# Swaps in an antibody Fv against an AsnC/Lrp ligand binding domain

The target is the transcription regulator AsnC/Lrp ligand binding domain-containing protein from Candidatus Woykebacteria.

Target sequence (residues cited without a prefix): MVKAIVLIDCRVGKPTAVSSALRELMGHPKGNSSARVLAADSVTGPFDVIAAIESDTLDKIGQFVTDVIQNVDGVLRTETCLCLAA

Starting Fv (heavy chain H: and light chain L:, each numbered sequentially): VH: EVQLVESGGGVVQPGGSLRLSCAASGFTLSDHAVHWVRQAPGKGLEWVSVIIGEFSLKYYADSVKGRFSISRDDSKNSLYLQMNSLRTEDTALYYCAKDSPLYDSDSGYDEEVISVWGQGTTVTVSS VL: QSVLTQPPSASGTPGQRVTISCSGSSSNSGGDDINWYQQLPGTAPKLLIYSNNNRPSGVPDRFSGSKSGTSASLAISGLQSEDEADYYCAADNNYVSKVFGGGTKLTVL

The two are predicted to dock like this:
């Protein structure tokens, strides 16, 4: 599994709506190789929402960020940080 | 008894617009992902669009992005597809289709699969 | 976008066992659950197999599915004339979108 942290900037007034929408995508346990949302939280700091996602491949992480996260209403930009092995 | 009934298909010229409707019964649209899937004559199935859950997340295939708009009216339990700037390659039978629930209600898990299809409504784009 | 490849046609005689393959591209290899749909002539698709090998209620047990790596298979044993249809495999593309195979036309001779 490949894990990533996605740092999300939002339009003013949108962080709670964005985090709630991404939480609605938190996956049920199944043998799915599509990306799934592990967590999404509104945060204080230089970004407005932080999401944790995982998938089988790096390509699917990139597709999920581009096709799913970046299309959520209120998202301005994202930065994807791949998790390093412990 | 879950049912989906599409309507609003017809014949239009290239560049025209059409709005498709899908009336749902036996389930609440906002609790699910609900899709539009099309099938061109003599061709296979092609995913078009989805609207997901209470917050109405909306996603589109690249081939229709910017031209089609999916929406939902929860008071009528109805799904819509607004199709603008239509092209001849948009000619197809358009289905609406119900996916699995978005979240687990009993600590188990639900299957994430399109399980119920409507009968489809035909869109013909020709000059 | 991911691609699922199916043979365009398959055939068999009544009573035989027929298999239909579905293979993924490298972008969806290694874990996507595969669903199968039956489309009888002039009708909407119907769910036949979900999560690789599960049958919904009402689907005869002569239909079975399997998956190994990026390759999935639908098997129909005891082939009957009413099984003549188009068959599609499908997978999730990125949790929100779907991808369908090109379809296999099954002819019962």
């Amino acid at each position: 599994m490949v894990k990533a942290i996605v740092l999300i900037d939002c339009r003013v007034g949108k962080p709670t709506a964005v985090s709630s929408a991404l939480r609605e995508l938190m996956g049920h346990p199944k043998g799915n190789s599509s990306a799934r949302v592990l967590a999404a939280d509104s945060v204080t700091g230089p970004f407005d929402v932080i999401a944790a996602i995982e998938s089988d491949t790096l390509d699917k992480i990139g597709q999920f960020v581009t096709d799913v996260i970046q299309n959520v209403d209120g998202v301005l930009r994202t930065e994807t940080c791949l998790c390093l092995a412990a | 008894e879950v049912q989906l009934v599409e309507s609003g298909g017809g014949v239009v010229q290239p560049g025209g617009s059409l709005r498709l409707s899908c009336a749902a019964s036996g389930f609440t649209l906002s609790d699910h992902a609900v899709h539009w899937v099309r099938q061109a004559p003599g061709k296979g199935l092609e995913w078009v669009s989805v609207i997901i859950g209470e917050f109405s997340l909306k996603y589109y295939a690249d081939s229709v992005k910017g031209r089609f708009s999916i929406s939902r009216d929860d008071s009528k339990n109805s799904l819509y597809l607004q199709m603008n700037s239509l092209r001849t390659e948009d000619t197809a039978l358009y289905y609406c289709a119900k996916d699995s629930p978005l979240y687990d209600s009993d600590s188990g898990y639900d299957e994430e699969v399109i399980s119920v299809w409507g009968q489809g409504t035909t869109v013909t784009v020709s000059s | 976008q991911s691609v699922l490849t199916q043979p365009p046609s398959a055939s068999g005689t009544p009573g035989q066992r027929v298999t239909i393959s579905c293979s993924g591209s490298s972008s969806n290899s290694g874990g996507d659950d595969i669903n199968w749909y039956q489309q009888l002539p002039g009708t909407a698709p119907k769910l036949l197999i979900y999560s690789n090998n599960n049958r919904p209620s009402g689907v005869p047990d002569r239909f079975s599915g399997s998956k190994s790596g990026t390759s999935a298979s639908l098997a129909i044993s005891g082939l009957q004339s009413e099984d003549e249809a188009d068959y599609y495999c499908a997978a999730d593309n990125n949790y929100v979108s779907k991808v369908f195979g090109g379809g296999t036309k099954l002819t019962v001779l």

All structures and outcomes here are computed predictions, and none has been tested in an experiment.

## H:E111->Y

Binding-wise, the H:E111->Y variant is predicted to be essentially unchanged from the starting design, our first reference. The glutamate, in CDR-H3, has no steady partner, and the tyrosine only grazes target P29, while nearby H:Y109 comes off target H28. The ring apparently finds little to hold in this setting, and the swap is dropped.

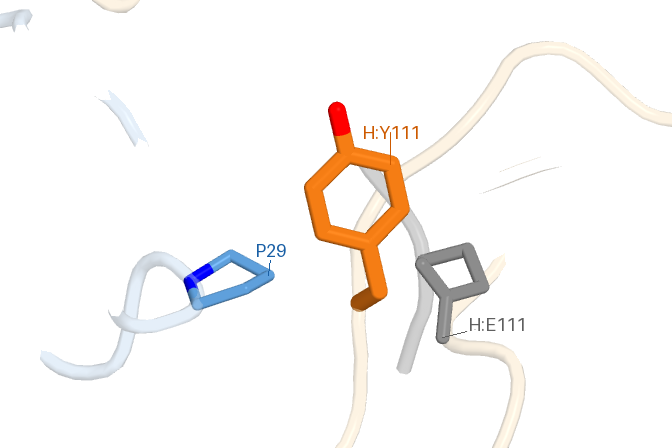
H:E111->Y beside target P29, with the old side chain gray, the new one orange and the target blue. Dashes in these pictures mark polar contacts in a single prediction; only those that persist from model to model count as bonds in the text.

## H:Y109->E + H:E112->D + L:K98->E

With H:Y109->E + H:E112->D + L:K98->E in place, the binder is predicted to outbind the reference by a wide margin. In CDR-H3, H:109 gives up its packing on target H28 and now just reaches R36. The shorter H:D112 trades a salt bridge to K30 for packing and a hydrogen bond with H28, plus backbone hydrogen bonds with P29 and K30. In CDR-L3, L:E98 brushes K30, where the lysine had no lasting contact.

Elsewhere, H:I52 settles against target H28, H:E111 against G31 and L:D92 against K30. A more acidic surface plausibly suits this basic stretch of the target, but no single swap can take the credit. All three go into the new reference.

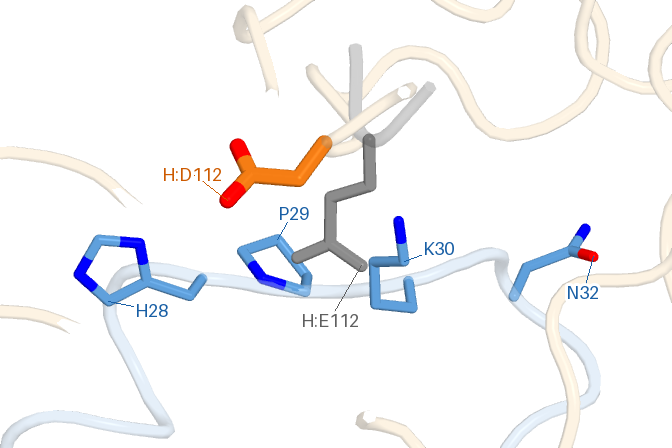
H:E112->D with target H28, P29, K30 and N32.

## H:E111->Y alongside H:E109, H:D112 and L:E98

The H:E111->Y variant, set against this reference, is a stronger binder in the model. The glutamate rests only on target G31, whereas the tyrosine lies along P29, K30, G31 and N32 and hydrogen-bonds to the N32 backbone. L:Y95 loses a hydrogen bond to the backbone of target L25.

The same swap was neutral before, so the intervening changes have probably placed the two loops where a broad ring can span the gap. H:Y111 is carried forward.

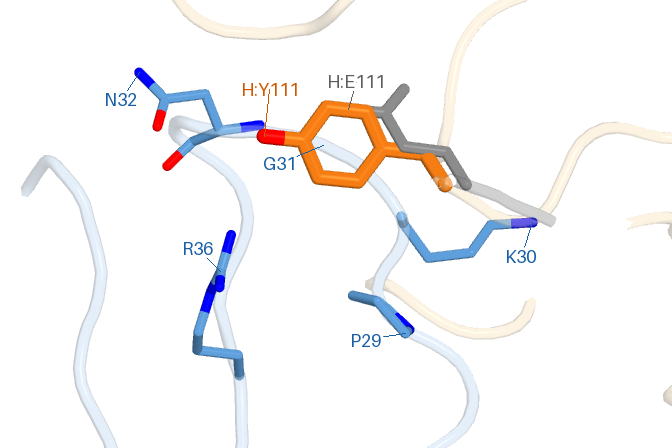
H:E111->Y with target P29, K30, G31, N32 and R36.

## H:E109->G

The predicted effect of H:E109->G on binding, judged against the reference, is a reduction. The glutamate by now forms a salt bridge with target R36, and glycine offers no steady contact in its place. H:Y111 also loses its bond to the N32 backbone, although L:Y95 regains its bond to target L25.

The lost charge need not be the cause, since glycine also frees the backbone and may loosen CDR-H3. The reference keeps H:E109.

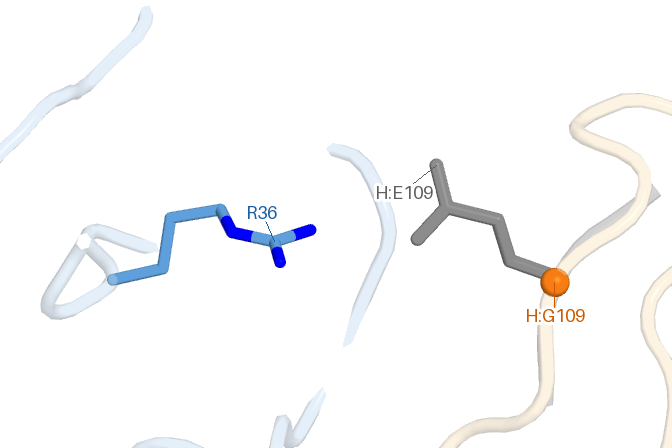
H:E109->G with target R36.

## H:F55->L + H:D112->F + L:E98->D

In modelled binding, the H:F55->L + H:D112->F + L:E98->D variant is about unchanged. In CDR-H2, leucine covers target S20, A21 and E24 as phenylalanine did, and adds a backbone hydrogen bond with E24. H:F112 lies against H28 and P29 and keeps the main-chain bond to P29, but loses the hydrogen bond to H28. L:D98 scarcely reaches K30, so that salt bridge goes, as does the one from H:D99.

H:I52 also leaves H28, while L:N93 and L:N94 pick up contacts with S34 and V68, respectively. Gains and losses may cancel, and none of the swaps is kept.

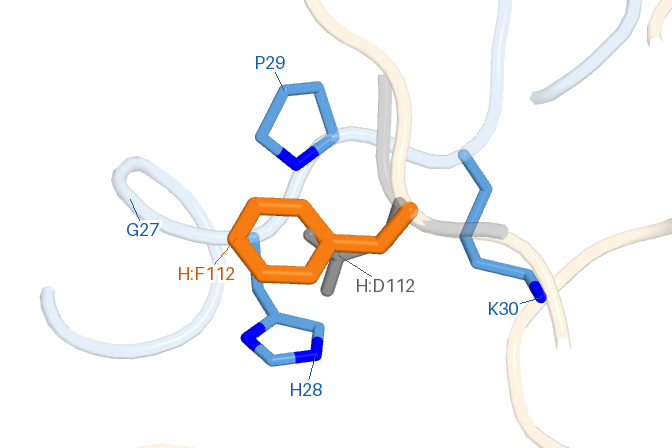
H:D112->F with target G27, H28, P29 and K30.

## H:Y59->T

With H:Y59->T in place, the binder is expected to outbind the reference. This CDR-H2 tyrosine leans on target V68 and N71 and hydrogen-bonds to the V68 backbone, whereas threonine merely skims D67.

The new contacts lie elsewhere. H:L57 shifts from A21 to V68, and L:N94 bonds to the backbones of A35 and K60, though L:Y95 leaves A35. Removing the bulky ring may let its neighbours seat better. This variant becomes the reference.

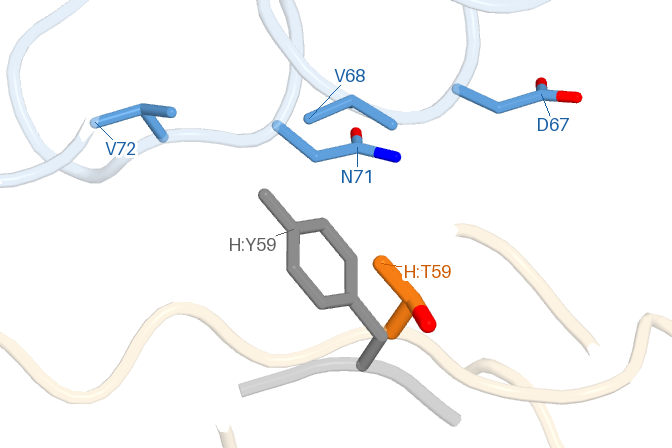
H:Y59->T with target D67, V68, N71 and V72.

## L:V96->R

The L:V96->R variant, set against the reference, is predicted to be a weaker binder. Both side chains at this CDR-L3 position rest against target D67, and the arginine forms no salt bridge despite the neighbouring acid. The contacts do not explain the loss, though fitting a long, charged side chain here may be costly. Valine stays.

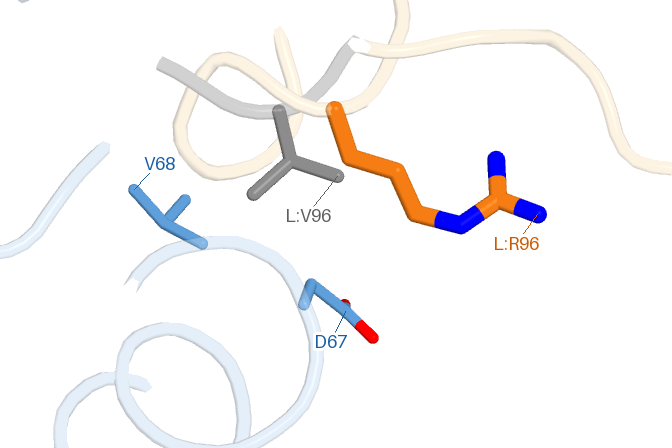
L:V96->R with target D67 and V68.

## H:E109->K

The computed effect of H:E109->K on binding is neutral. Lysine gives up the salt bridge to target R36 and finds no other stable partner. Since even a charge reversal is tolerated, the bridge seems to contribute little, and the earlier glycine penalty more likely reflects backbone flexibility. The reference is unchanged.

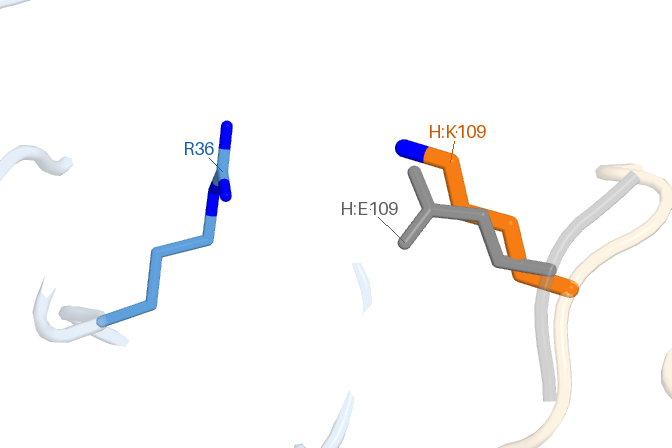
H:E109->K with target R36.

## H:D112->L

Binding-wise, the H:D112->L variant is predicted to be impaired. Leucine packs against target H28, P29 and K30 and preserves the main-chain bond to P29, but the hydrogen bonds with H28 and K30 disappear. Among several shifts nearby, H:I52 loses H28 and H:Y111 loses K30, while H:D110 gains H28.

A small polar group seems to fit this loop better than leucine does. Phenylalanine was tolerated here, but only alongside other swaps and in an earlier reference. Aspartate is retained.

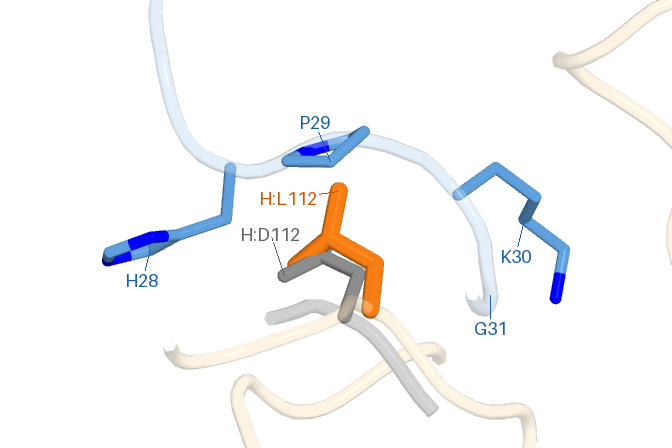
H:D112->L with target H28, P29, K30 and G31.

## H:D99->L

With H:D99->L in place, the binder is predicted to fall far below the reference. This CDR-H3 aspartate forms a salt bridge with target K30. The leucine variant cannot be placed reliably on the target, so its contacts are unknown. A likely reading is that K30 needs this countercharge and is poorly accommodated beside a hydrocarbon side chain. The swap is discarded.

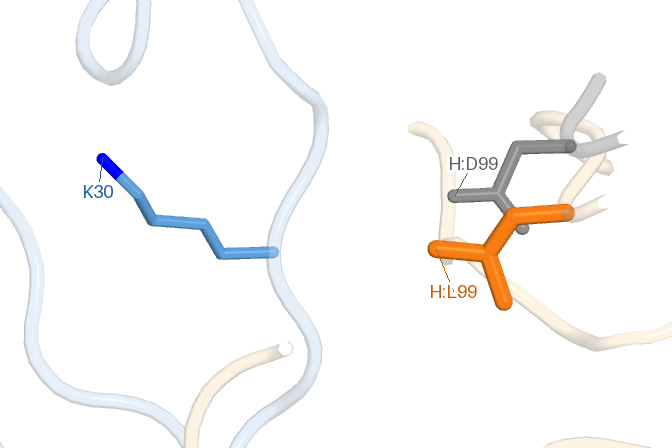
H:D99->L with target K30.

## L:G31->T

The L:G31->T variant, set against the reference, is an equivalent binder in the model. This CDR-L1 position keeps its backbone hydrogen bond with target S33, and threonine adds a bond to K60. Meanwhile L:N94 loses its bonds to the A35 and K60 backbones, which may offset the gain. Glycine stays.

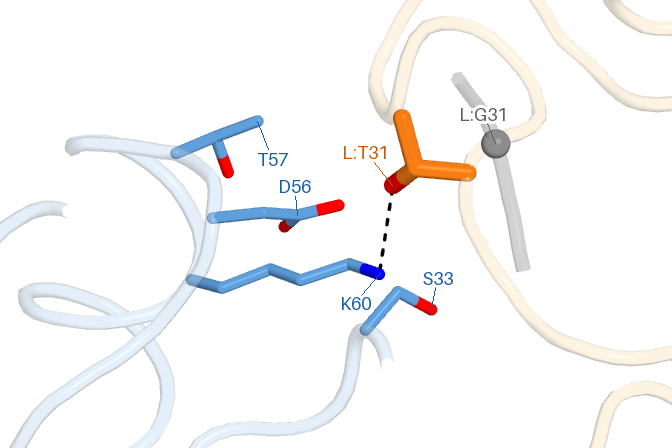
L:G31->T with target S33, D56, T57 and K60.

## H:F55->T

Judged against the reference, the predicted effect of H:F55->T is neutral. Threonine preserves the packing on target S20, A21 and E24 and the backbone bond with E24, and makes a further hydrogen bond to that glutamate. L:N94 also gains packing on A35. An aromatic ring appears dispensable here, but with no advantage the swap is not adopted.

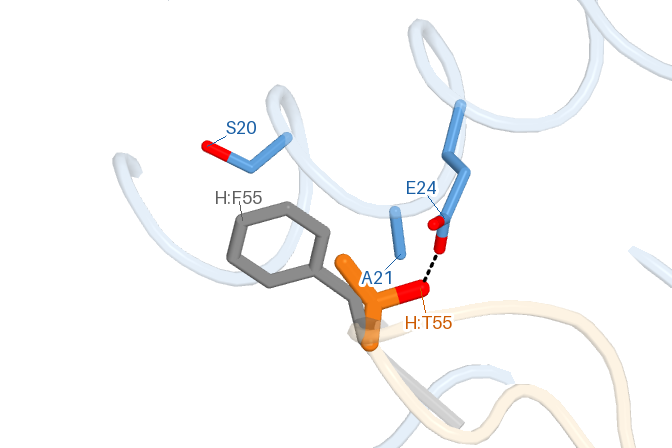
H:F55->T with target S20, A21 and E24.

## L:G31->E

Predicted binding for the L:G31->E variant is about unchanged. The backbone bond with target S33 persists, and the carboxylate forms no salt bridge with K60. As with threonine, the side chain seems to matter little at a position that works through the main chain. The reference stands.

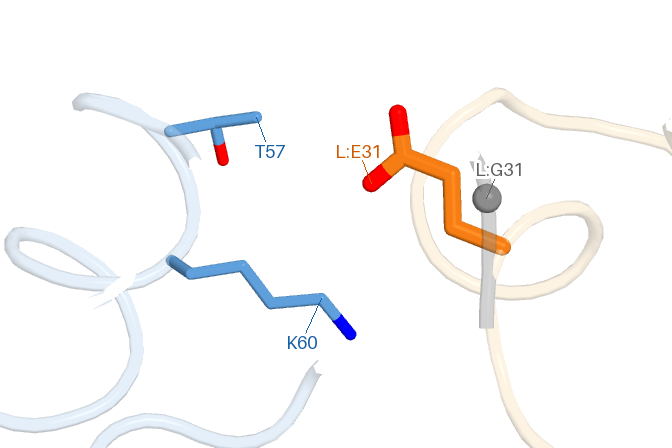
L:G31->E with target T57 and K60.

## L:E98->D

With L:E98->D alone in place, the binder is expected to match the reference. This time the shorter acid holds the salt bridge to target K30, which suggests that either length can supply the charge in these surroundings. Glutamate is kept.

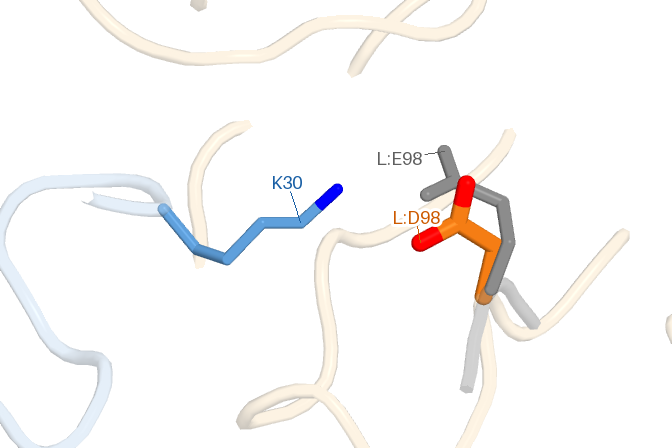
L:E98->D with target K30.

## L:Y95->L

Set against the reference, the L:Y95->L variant is computed to be an equivalent binder. The CDR-L3 tyrosine touches target L25, H28, P29, K30 and F64, and leucine retains only L25 and F64. H:Y111 gains a hydrogen bond to N32, and L:V96 comes off D67. Covering the hydrophobic pair may be the main job at L:95. Tyrosine remains.

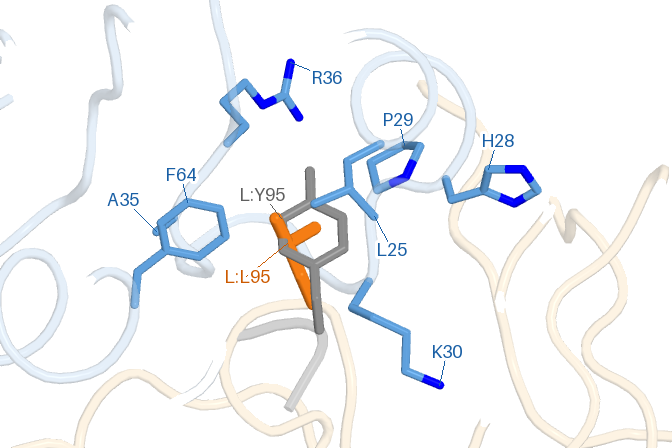
L:Y95->L with target L25, H28, P29, K30, A35, R36 and F64.

## H:F55->V

The modelled effect of H:F55->V on binding is a reduction. Valine still meets target A21 and E24 but loses S20 and the backbone bond with E24. Further off, L:G31 loses its bond with S33. A new bond between L:N94 and S34, and relief of the close approach between H:E54 and target E24, evidently do not compensate.

Threonine has much the same shape and is tolerated, so size alone is an unlikely cause. Its hydroxyl may hold a position that valine cannot. Phenylalanine stays.

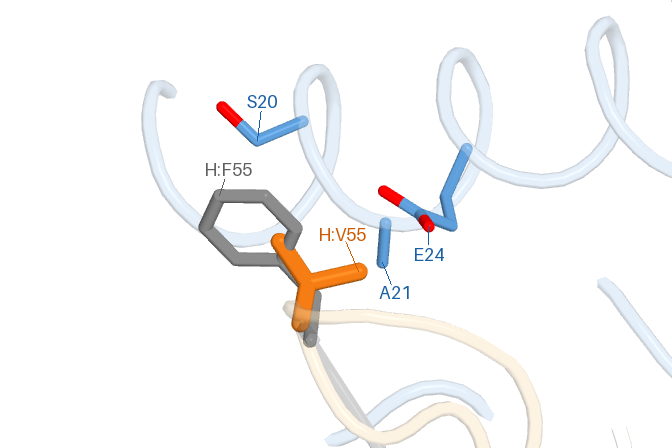
H:F55->V with target S20, A21 and E24.

## H:I52->R

Binding-wise, the H:I52->R variant is predicted to be improved. The isoleucine in CDR-H2 packs against target L25 and H28. Arginine gives up both and brings its positive charge close to K30, so the local contacts do not explain the gain.

Around it, H:L57 moves from V68 to N71, H:K58 gains a backbone hydrogen bond with N71, and L:N94 packs against K60. H:Y111 loses packing on N32, and L:G31 its bond with S33. The benefit may come from this wider resettling, and the swap is kept.

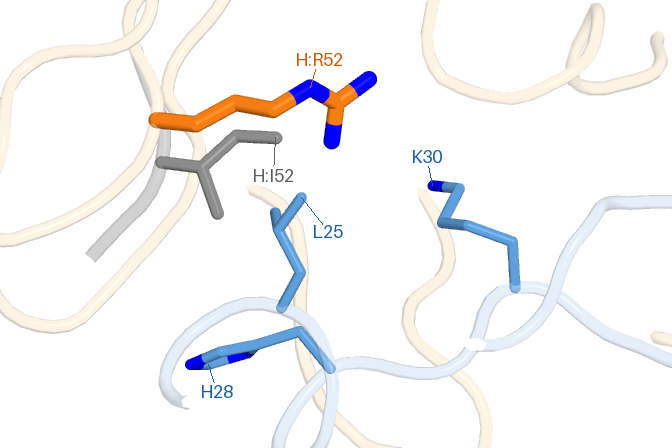
H:I52->R with target L25, H28 and K30.

## H:I52->R + H:Y59->T + H:Y109->E + H:E111->Y + H:E112->D + L:K98->E

The best design overall carries these six swaps. It is predicted to bind far better than the starting Fv, and its interface is modelled with confidence.

Final sequence: VH: EVQLVESGGGVVQPGGSLRLSCAASGFTLSDHAVHWVRQAPGKGLEWVSVIRGEFSLKTYADSVKGRFSISRDDSKNSLYLQMNSLRTEDTALYYCAKDSPLYDSDSGEDYDVISVWGQGTTVTVSS VL: QSVLTQPPSASGTPGQRVTISCSGSSSNSGGDDINWYQQLPGTAPKLLIYSNNNRPSGVPDRFSGSKSGTSASLAISGLQSEDEADYYCAADNNYVSEVFGGGTKLTVL

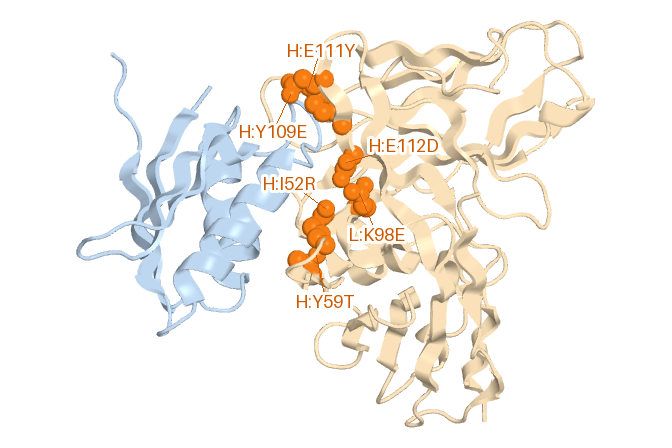
The whole final complex, with the target pale blue, the binder pale orange and the side chains that differ from the start as orange spheres.

## What this target wants from a binder

Above all, the predictions favor a close fit to the target loop from H28 to S34, with acids around K30. H:D99 and L:E98 supply the salt bridges, and either acid serves at L:98. Aspartate at H:112 hydrogen-bonds along the loop. Tyrosine at H:111 lies across it, but helps only after the joint changes at H:109, H:112 and L:98.

On the target helices, they favor a hydrophobic side chain at L:95, tyrosine or leucine, over L25 and F64. H:55 does best with a residue that reaches S20, such as phenylalanine or threonine, while H:L57 covers L25, N71 and V72. Threonine is preferred to tyrosine at H:59, and arginine to isoleucine at H:52, perhaps for the way their neighbours then sit. L:31 accepts threonine or glutamate, and H:109 accepts either charge.

The predictions argue most strongly against leucine at H:99. They also disfavor leucine at H:112, glycine at H:109, valine at H:55 and arginine at L:96.